Designing a nanobody against a blue copper domain protein

The target was a blue (type 1) copper domain-containing protein from the FCB group.

Target sequence: MKKTALILSVTLLISCGSSENNSSDINTNQNNIIESAENEKNWEEFTVGAVGNTMSEMKFDKKNITVQSGSWVRINLVNEGVDPAMLHNIVFVKYGTRKEVAKQSIEAGPDLQFVPKSSDVIAYSELADPGETVVLEFEAPEKGNYEFICTYPGHSEIMRGYFFVK

Starting nanobody, numbered sequentially along the chain: QVQLVETGGGSVQAGDSLTLSCAASERISSFSHMGWYRQVPGKEREPVAALRVSDGFSNYADSVEGRFTISRDNAKNTMYLRMSSLKPEDTAVYYCAAVRYDPLGRQLLYWGQGTQVTVSS

Here is the predicted structure of the unmutated complex.
């Protein structure tokens, strides 16, 4: 998001000599500052490449993602491939649940974009087609260790990594 | 039984254009994705272009970006690869392919028989 226009303008009272005037404008600016601060999230942003055009070459270009407790996470998943049969998502799961979620993902099928309705799934992206970027945003879970995988059929054994909330 | 038949291959000179066709025995809308691959003798088959059937979103291998265009005509059940500014390095057998899913969510990949493209210097 290049414009970052989602961030409300914050007008601060600056103690330097070139500060703005004190009037009804100040009152309006203070209300905007308060409302903006209440809505602010602590974002940690990552770009994750899904690379490779063969089952043996495919991988995420990140093996570990670490965030602070209380953060909001933005993942830009980029499918850098060309193979029309190789779609990718990124699915964050509870530690140790990778194999069971992958099994359930096949049963979930294309209608659910291969993401099962399971309490083991923390957050998930849409499927990214070759050349597509998809964005996943979520609040970091409780402190601990987690995993992320691609749940597209046959991918989870190779396309995986660890997610740490500290 | 899904059948994909490529036509439009042939021998041309460097710099020429060709358009390949892939006729499907079923409606193209029954597939989630389609694409083109190519294979040079002694090398692995490589993807060239991908098409998302629902809206036409496409992507290309770096070696053909800007020269090749994938498209389809749903009414004719046909996918196309328009190849311009052909180079000797584009010489290969070209295959069309289609992707969909069975009722259990498993990926099904269908291949055409291939059509030869030969580009002379």

Every structure and every effect on binding described here came from computational prediction rather than measurement.

1. The first design carried Gly105→Thr in the binder's CDR3, where glycine grazed target Ile106, Gly109, Pro110 and Phe114. The model suggested that the edit left affinity lower than before. Threonine found no lasting contact, and despite small gains elsewhere, binder Tyr101 lost its hydrogen bond to target Tyr152. A side chain branched so near the backbone may have suited this loop poorly. The starting design remained the baseline.

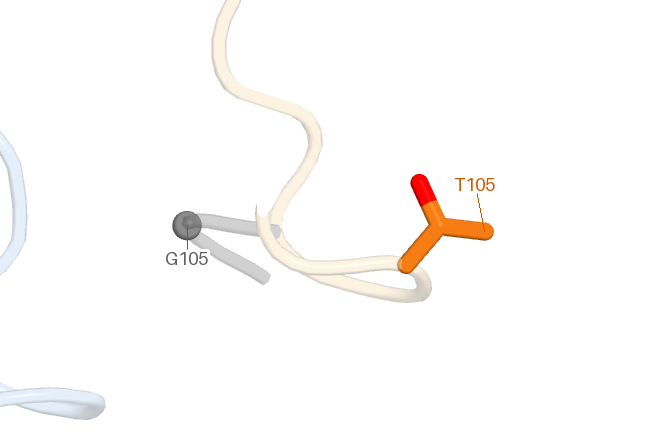
Gly105→Thr, with the old binder overlaid on the new pose and no target residue near enough to draw; in all close-ups the old side chain is gray, the new one orange and target residues blue. In every panel, a dashed line is a polar contact in that particular model; the description keeps to bonds found in a majority of the models.

2. Gly35→Met added a long side chain in CDR1, at a position that lightly brushed target Pro84. This binder was predicted to be a much weaker hit than the baseline. It could not be placed reliably on the target, perhaps because Pro84 needed the space that glycine left open.

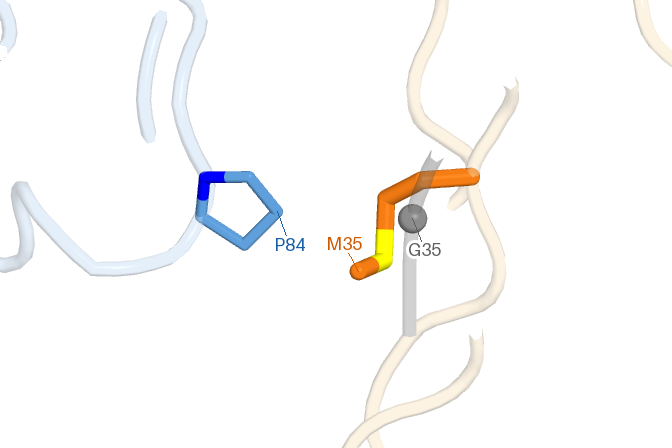
Gly35→Met beside target Pro84.

3. Val99→Ala trimmed a CDR3 residue that rested against target Ala85. From what the model said, the edit likely diminished binding sharply. No dependable arrangement of the complex emerged. Valine's two extra methyl groups probably filled space against Ala85 or supported the loop's shape.

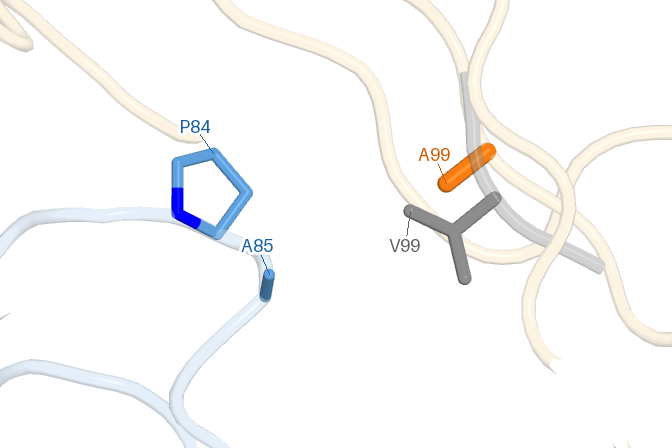
Val99→Ala with target Pro84 and Ala85.

4. Asn59→Tyr replaced a CDR2 residue that hydrogen-bonded to the backbone of target Gly81 and lay against Pro130 and Gly131. The model put affinity far below the baseline's and left the binder's position uncertain. A short amide can reach a backbone group in tight quarters, and a large ring probably could not reproduce that geometry.

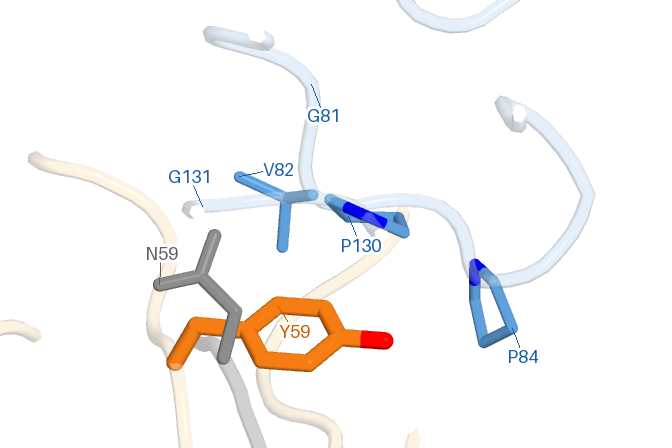
Asn59→Tyr with target Gly81, Val82, Pro84, Pro130 and Gly131.

5. The next design combined Ala50→Trp + Arg52→Asp + Phe57→Lys + Leu104→Phe. In CDR2, Ala50 touched target Pro84 and Pro130, Arg52 formed salt bridges with Asp129 and Glu132, and Phe57 covered Asp129, Gly131 and Glu132. In CDR3, Leu104 skimmed target Ile106. The predicted result was a far weaker hit, with no trustworthy placement. Tryptophan may have crowded the prolines, and aspartate may have been repelled by the acidic pair, but no single edit could be blamed.

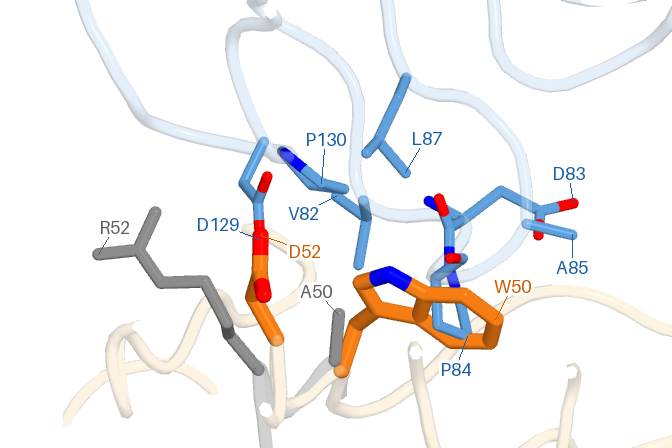
Ala50→Trp + Arg52→Asp, overlaid on the earlier pose, with target residues including Pro84, Asp129 and Pro130.

6. Gln107→Pro removed a CDR3 side chain at a position that hydrogen-bonded to target Tyr152 and the backbone of Ala85. According to the model, the edit likely enhanced binding. Proline gave up both bonds and settled against target Tyr152 and Pro153, while binder His33 and Ala61 lost contact with target Pro84 and Val82, respectively. Nonpolar contact between rings, perhaps helped by a stiffer loop, seemed to outweigh the losses. This design became the baseline.

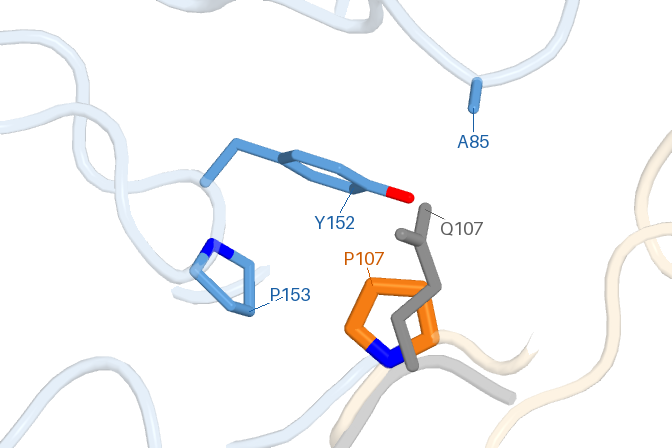
Gln107→Pro with target Ala85, Tyr152 and Pro153.

7. His33→Tyr + Val99→Tyr + Tyr101→Leu + Leu104→Phe altered CDR1 and CDR3 together. His33 touched target Leu87 and hydrogen-bonded to Asp129, Val99 met Ala85, and Leu104 grazed Ile106. Tyr101 lay against target Pro110, Phe114 and Tyr152, hydrogen-bonding to the last. The model suggested that affinity fell far below the baseline's, and it gave no reliable complex. Added bulk at 33 and 99 and the loss of Tyr101's ring and hydroxyl were all plausible causes.

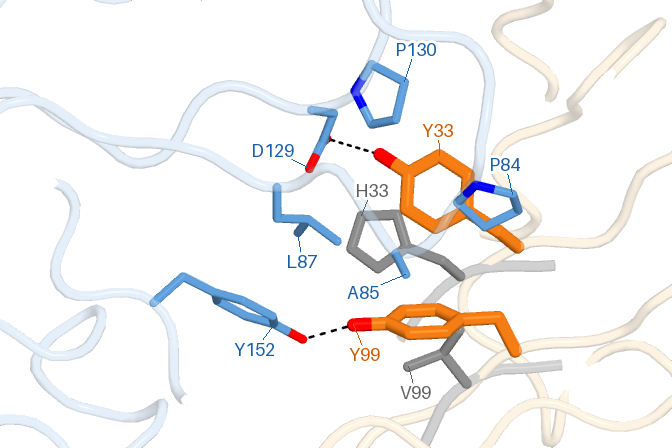
His33→Tyr + Val99→Tyr with target residues including Pro84, Ala85, Leu87 and Asp129.

8. Pro107→Arg exchanged the CDR3 ring that sat against target Tyr152 and Pro153 for a long, charged chain. This binder was computed to be a weaker hit than the baseline. Arginine touched Tyr152 and restored the hydrogen bond to the Ala85 backbone, and the His33 and Ala61 contacts returned, but it did not engage Pro153. As with glutamine, hydrogen bonding appeared to be worth less here than proline's fit. Pro107 stayed.

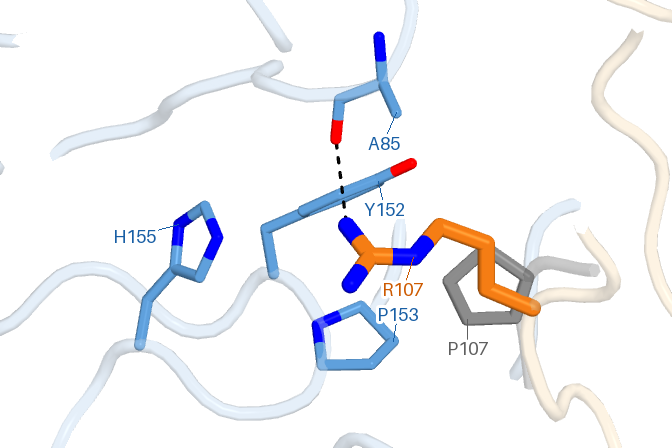
Pro107→Arg with target Ala85, Tyr152, Pro153 and His155.

9. Gly105→Asn changed the CDR3 glycine, which now made only glancing contact with target Pro110, Phe114 and Pro153. From what the model said, the edit likely strengthened binding. Asparagine hydrogen-bonded to the backbone of target Ile106 and nestled against Ile106, Gly109 and Pro110. Unlike threonine, it readily adopts backbone shapes typical of glycine, so it may have preserved the loop while adding a polar anchor. The baseline now carried Pro107 and Asn105.

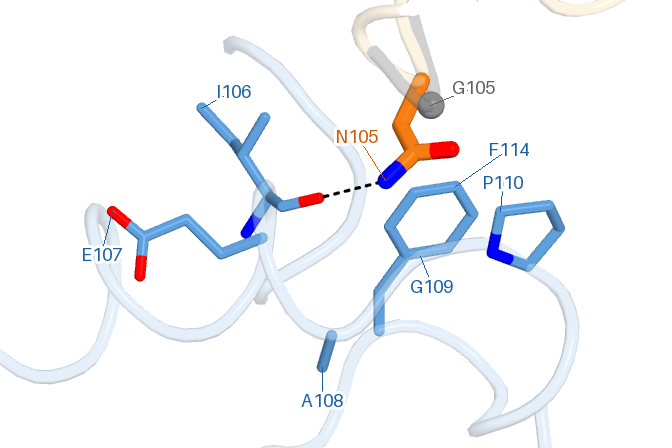
Gly105→Asn with target Ile106 through Pro110 and Phe114.

10. Arg52→Asn + Ser58→Thr + Arg106→Leu + Leu108→Ile made two edits each in CDR2 and CDR3. Only Arg52 had persistent target contacts, through its salt bridges with Asp129 and Glu132. The model suggested that the combination left affinity higher than before. Asn52 hydrogen-bonded to target Asp129, and binder Leu106 met target Ile106, while Thr58 and Ile108 stayed out of the interface. Binder Asn105 added a bond to the target Glu107 backbone. Binder His33 kept its bond to Asp129 but no longer pressed against it, and binder Asp55 now sat near that same acid. The new hydrophobic contact and hydrogen bonds may have paid for the lost salt bridges, though credit could not be divided. All four edits entered the baseline.

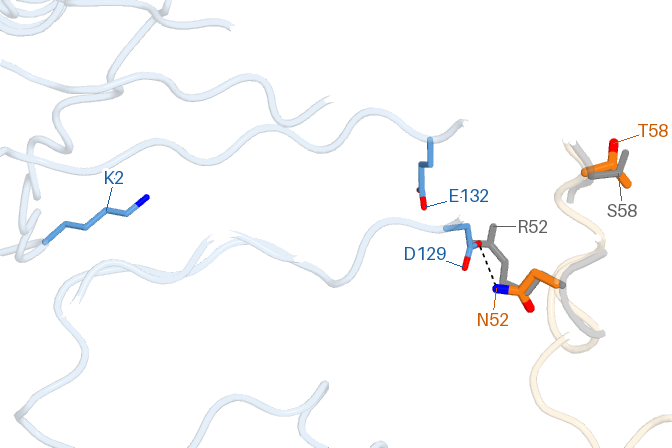
Arg52→Asn + Ser58→Thr with target Lys2, Asp129 and Glu132.

11. Asp55→Arg reversed the charge of the CDR2 residue lying near the negatively charged target Asp129. The binder was predicted to be a hit comparable to the baseline. Arginine formed salt bridges with target Asp129 and Glu132, yet these brought no clear gain, possibly because water screened charges at this spot. Asp55 was retained.

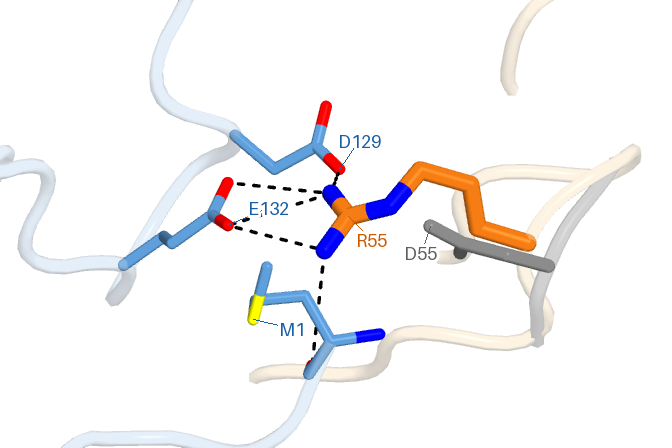
Asp55→Arg with target Met1, Asp129 and Glu132.

12. Asn52→Tyr enlarged the CDR2 residue that touched and hydrogen-bonded to target Asp129. By the model's account, the edit likely reduced binding greatly, and the complex could not be resolved with confidence. Since both arginine and asparagine had been accommodated, the difficulty was probably the broad, rigid ring more than length alone.

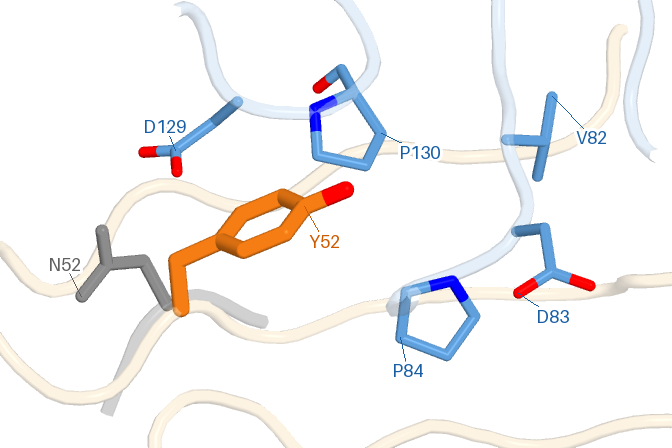
Asn52→Tyr, overlaid on the earlier pose, with target Val82, Asp83, Pro84, Asp129 and Pro130.

13. His33→Met + Asp55→Tyr + Phe57→Ser + Asn105→Gln spanned all three CDRs. His33 touched target Pro84 and Leu87 and bonded to Asp129, Asp55 lay near Asp129, and Phe57 covered Asp129, Gly131 and Glu132. Asn105 bonded to the backbone of target Ile106 and Glu107. The model suggested much lower affinity and found no convincing placement. Losing histidine's hydrogen bond, removing the phenyl ring or lengthening the amide could each have contributed.

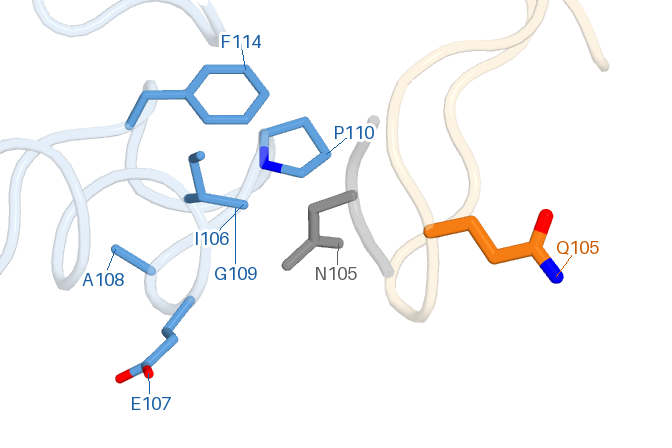
Asn105→Gln, overlaid on the earlier pose, with target Ile106 through Pro110 and Phe114.

14. Asn59→Gln added one methylene to the CDR2 amide that bonded to the target Gly81 backbone and touched Pro130 and Gly131. This binder was modelled as a far weaker hit than the baseline. It moved to a different position, and glutamine held no lasting contact. Keeping the amide was not enough, which implied that its exact reach mattered.

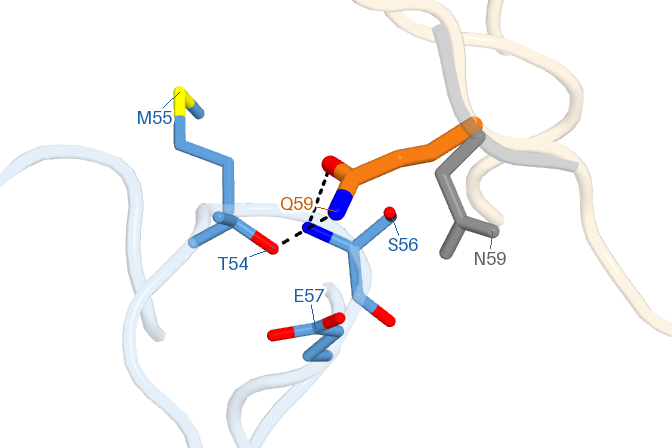
Asn59→Gln, with the old binder overlaid on the new pose, near target Thr54, Met55, Ser56 and Glu57.

15. Asp55→Glu lengthened the CDR2 acid near target Asp129. From what the model said, the edit likely had no real effect on binding. Glutamate remained close to the same negative charge. Together with the arginine result, this suggested that charge at position 55 mattered little, and the baseline was unchanged.

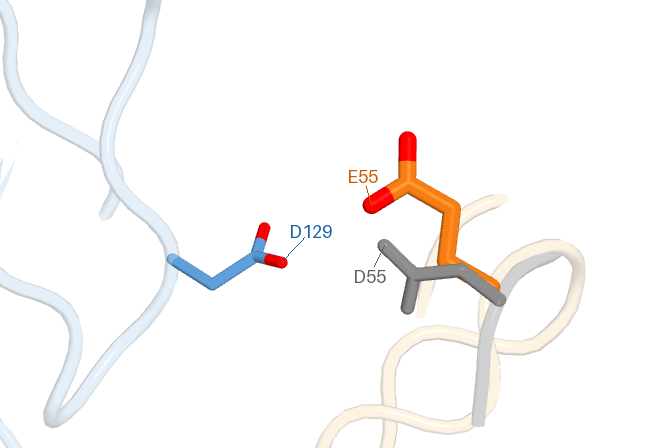
Asp55→Glu beside target Asp129.

16. The next edits were Gly35→Tyr + Phe57→Tyr + Asn59→Phe + Pro107→Arg. Gly35 had brushed target Pro84, Phe57 had covered Asp129, Gly131 and Glu132, Asn59 had bonded to Gly81, and Pro107 had met Tyr152 and Pro153. Predicted affinity ended far lower than before, with no credible arrangement of the pair. Single edits at 35, 59 and 107 had each been unfavorable, so the result said little about tyrosine at 57.

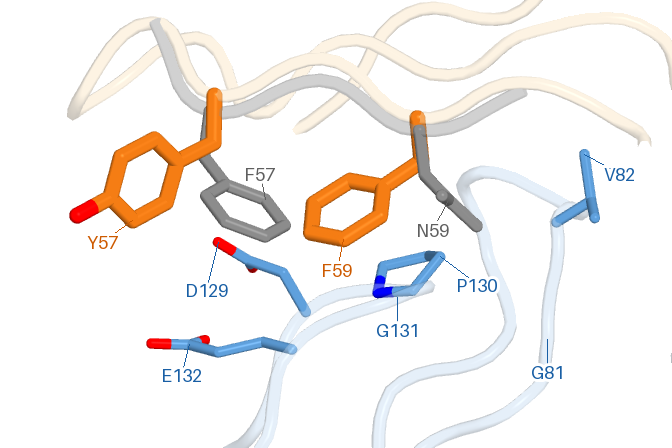
Asn59→Phe + Phe57→Tyr, overlaid on the earlier pose, with target Gly81, Val82 and Asp129 through Glu132.

17. Ala50→Leu + Asn52→His + Phe57→Arg + Asn59→Leu reworked CDR2. Ala50 had touched target Pro84 and Pro130, Asn52 and Asn59 had bonded to Asp129 and Gly81 respectively, and Phe57 had covered Asp129, Gly131 and Glu132. The binder was predicted to be a much weaker hit, and it sat differently on the target. His52 bonded to target Asp129 and Arg57 paired with Glu132, while both leucines reached Met1 at the target's N-terminus. Binder Tyr37, in the framework, lost its hold on target Asp83. The new contacts probably reflected displacement more than a better fit.

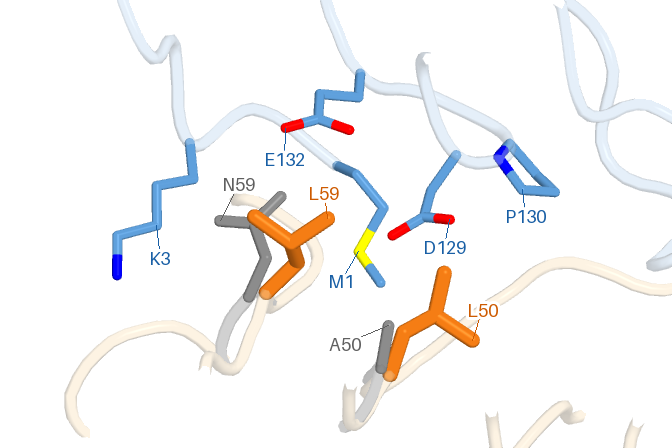
Asn59→Leu + Ala50→Leu, with the old binder overlaid on the new pose, near target Met1, Lys3, Asp129, Pro130 and Glu132.

18. Asn59→Tyr was tried again, now on the current baseline, where asparagine still bonded to the target Gly81 backbone and touched Pro130 and Gly131. According to the model, it likely diminished binding severely. The binder was displaced, with tyrosine lying against target Asp129 and Glu132. Binder His33, Ala50 and Phe57 lost contact with target Pro84, Pro130 and Asp129, respectively. The Gly81 bond, absent here too, seemed to help hold the whole face in register.

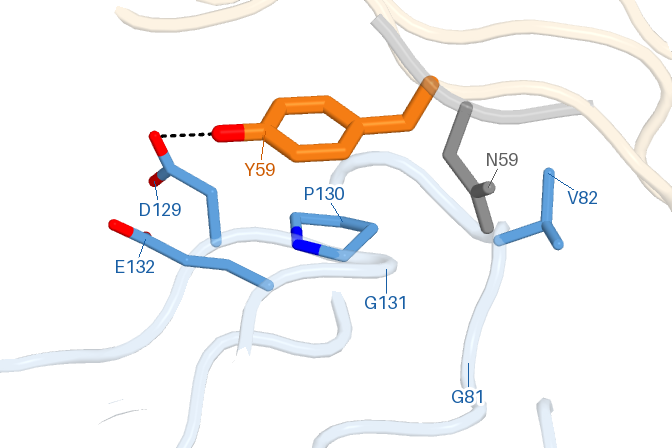
Asn59→Tyr with target Gly81, Val82 and Asp129 through Glu132.

The best design overall was design 10, carrying Arg52→Asn + Ser58→Thr + Gly105→Asn + Arg106→Leu + Gln107→Pro + Leu108→Ile. It was predicted to bind far better than the starting nanobody, with a confidently modelled interface.

Final sequence: QVQLVETGGGSVQAGDSLTLSCAASERISSFSHMGWYRQVPGKEREPVAALNVSDGFTNYADSVEGRFTISRDNAKNTMYLRMSSLKPEDTAVYYCAAVRYDPLNLPILYWGQGTQVTVSS

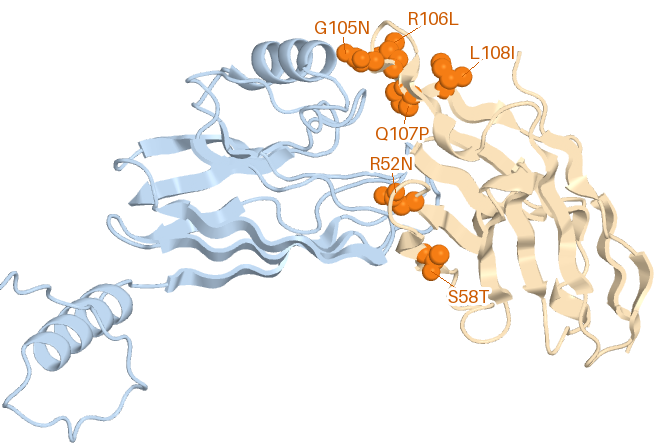
The final complex, with the target pale blue, the binder pale orange and side chains that differ from the start as orange spheres.

The predictions favored a close fit around the target's Gly81–Ala85 loop. On the binder, this meant asparagine at 59 for the Gly81 backbone, glycine at 35 beside Pro84, and valine at 99 against Ala85. Small Ala50 and the framework residues Tyr37 and Pro47 completed that surface, though none was tested alone. At target Asp129 and Glu132, the favored design used hydrogen bonds from His33 and Asn52 and the ring of Phe57, without needing salt bridges.

In CDR3, the predictions favored proline at 107 against target Tyr152 and Pro153, and asparagine at 105 for the backbone of target Ile106 and Glu107. Binder Tyr101 supplied an aromatic contact and a hydrogen bond to target Tyr152, and Leu106 a hydrophobic contact with target Ile106. The predictions argued against bulk at 35, tyrosine at 52, alanine at 99, threonine at 105, arginine at 107 and every replacement tried for Asn59, and they gave no reason to tune the charge at 55.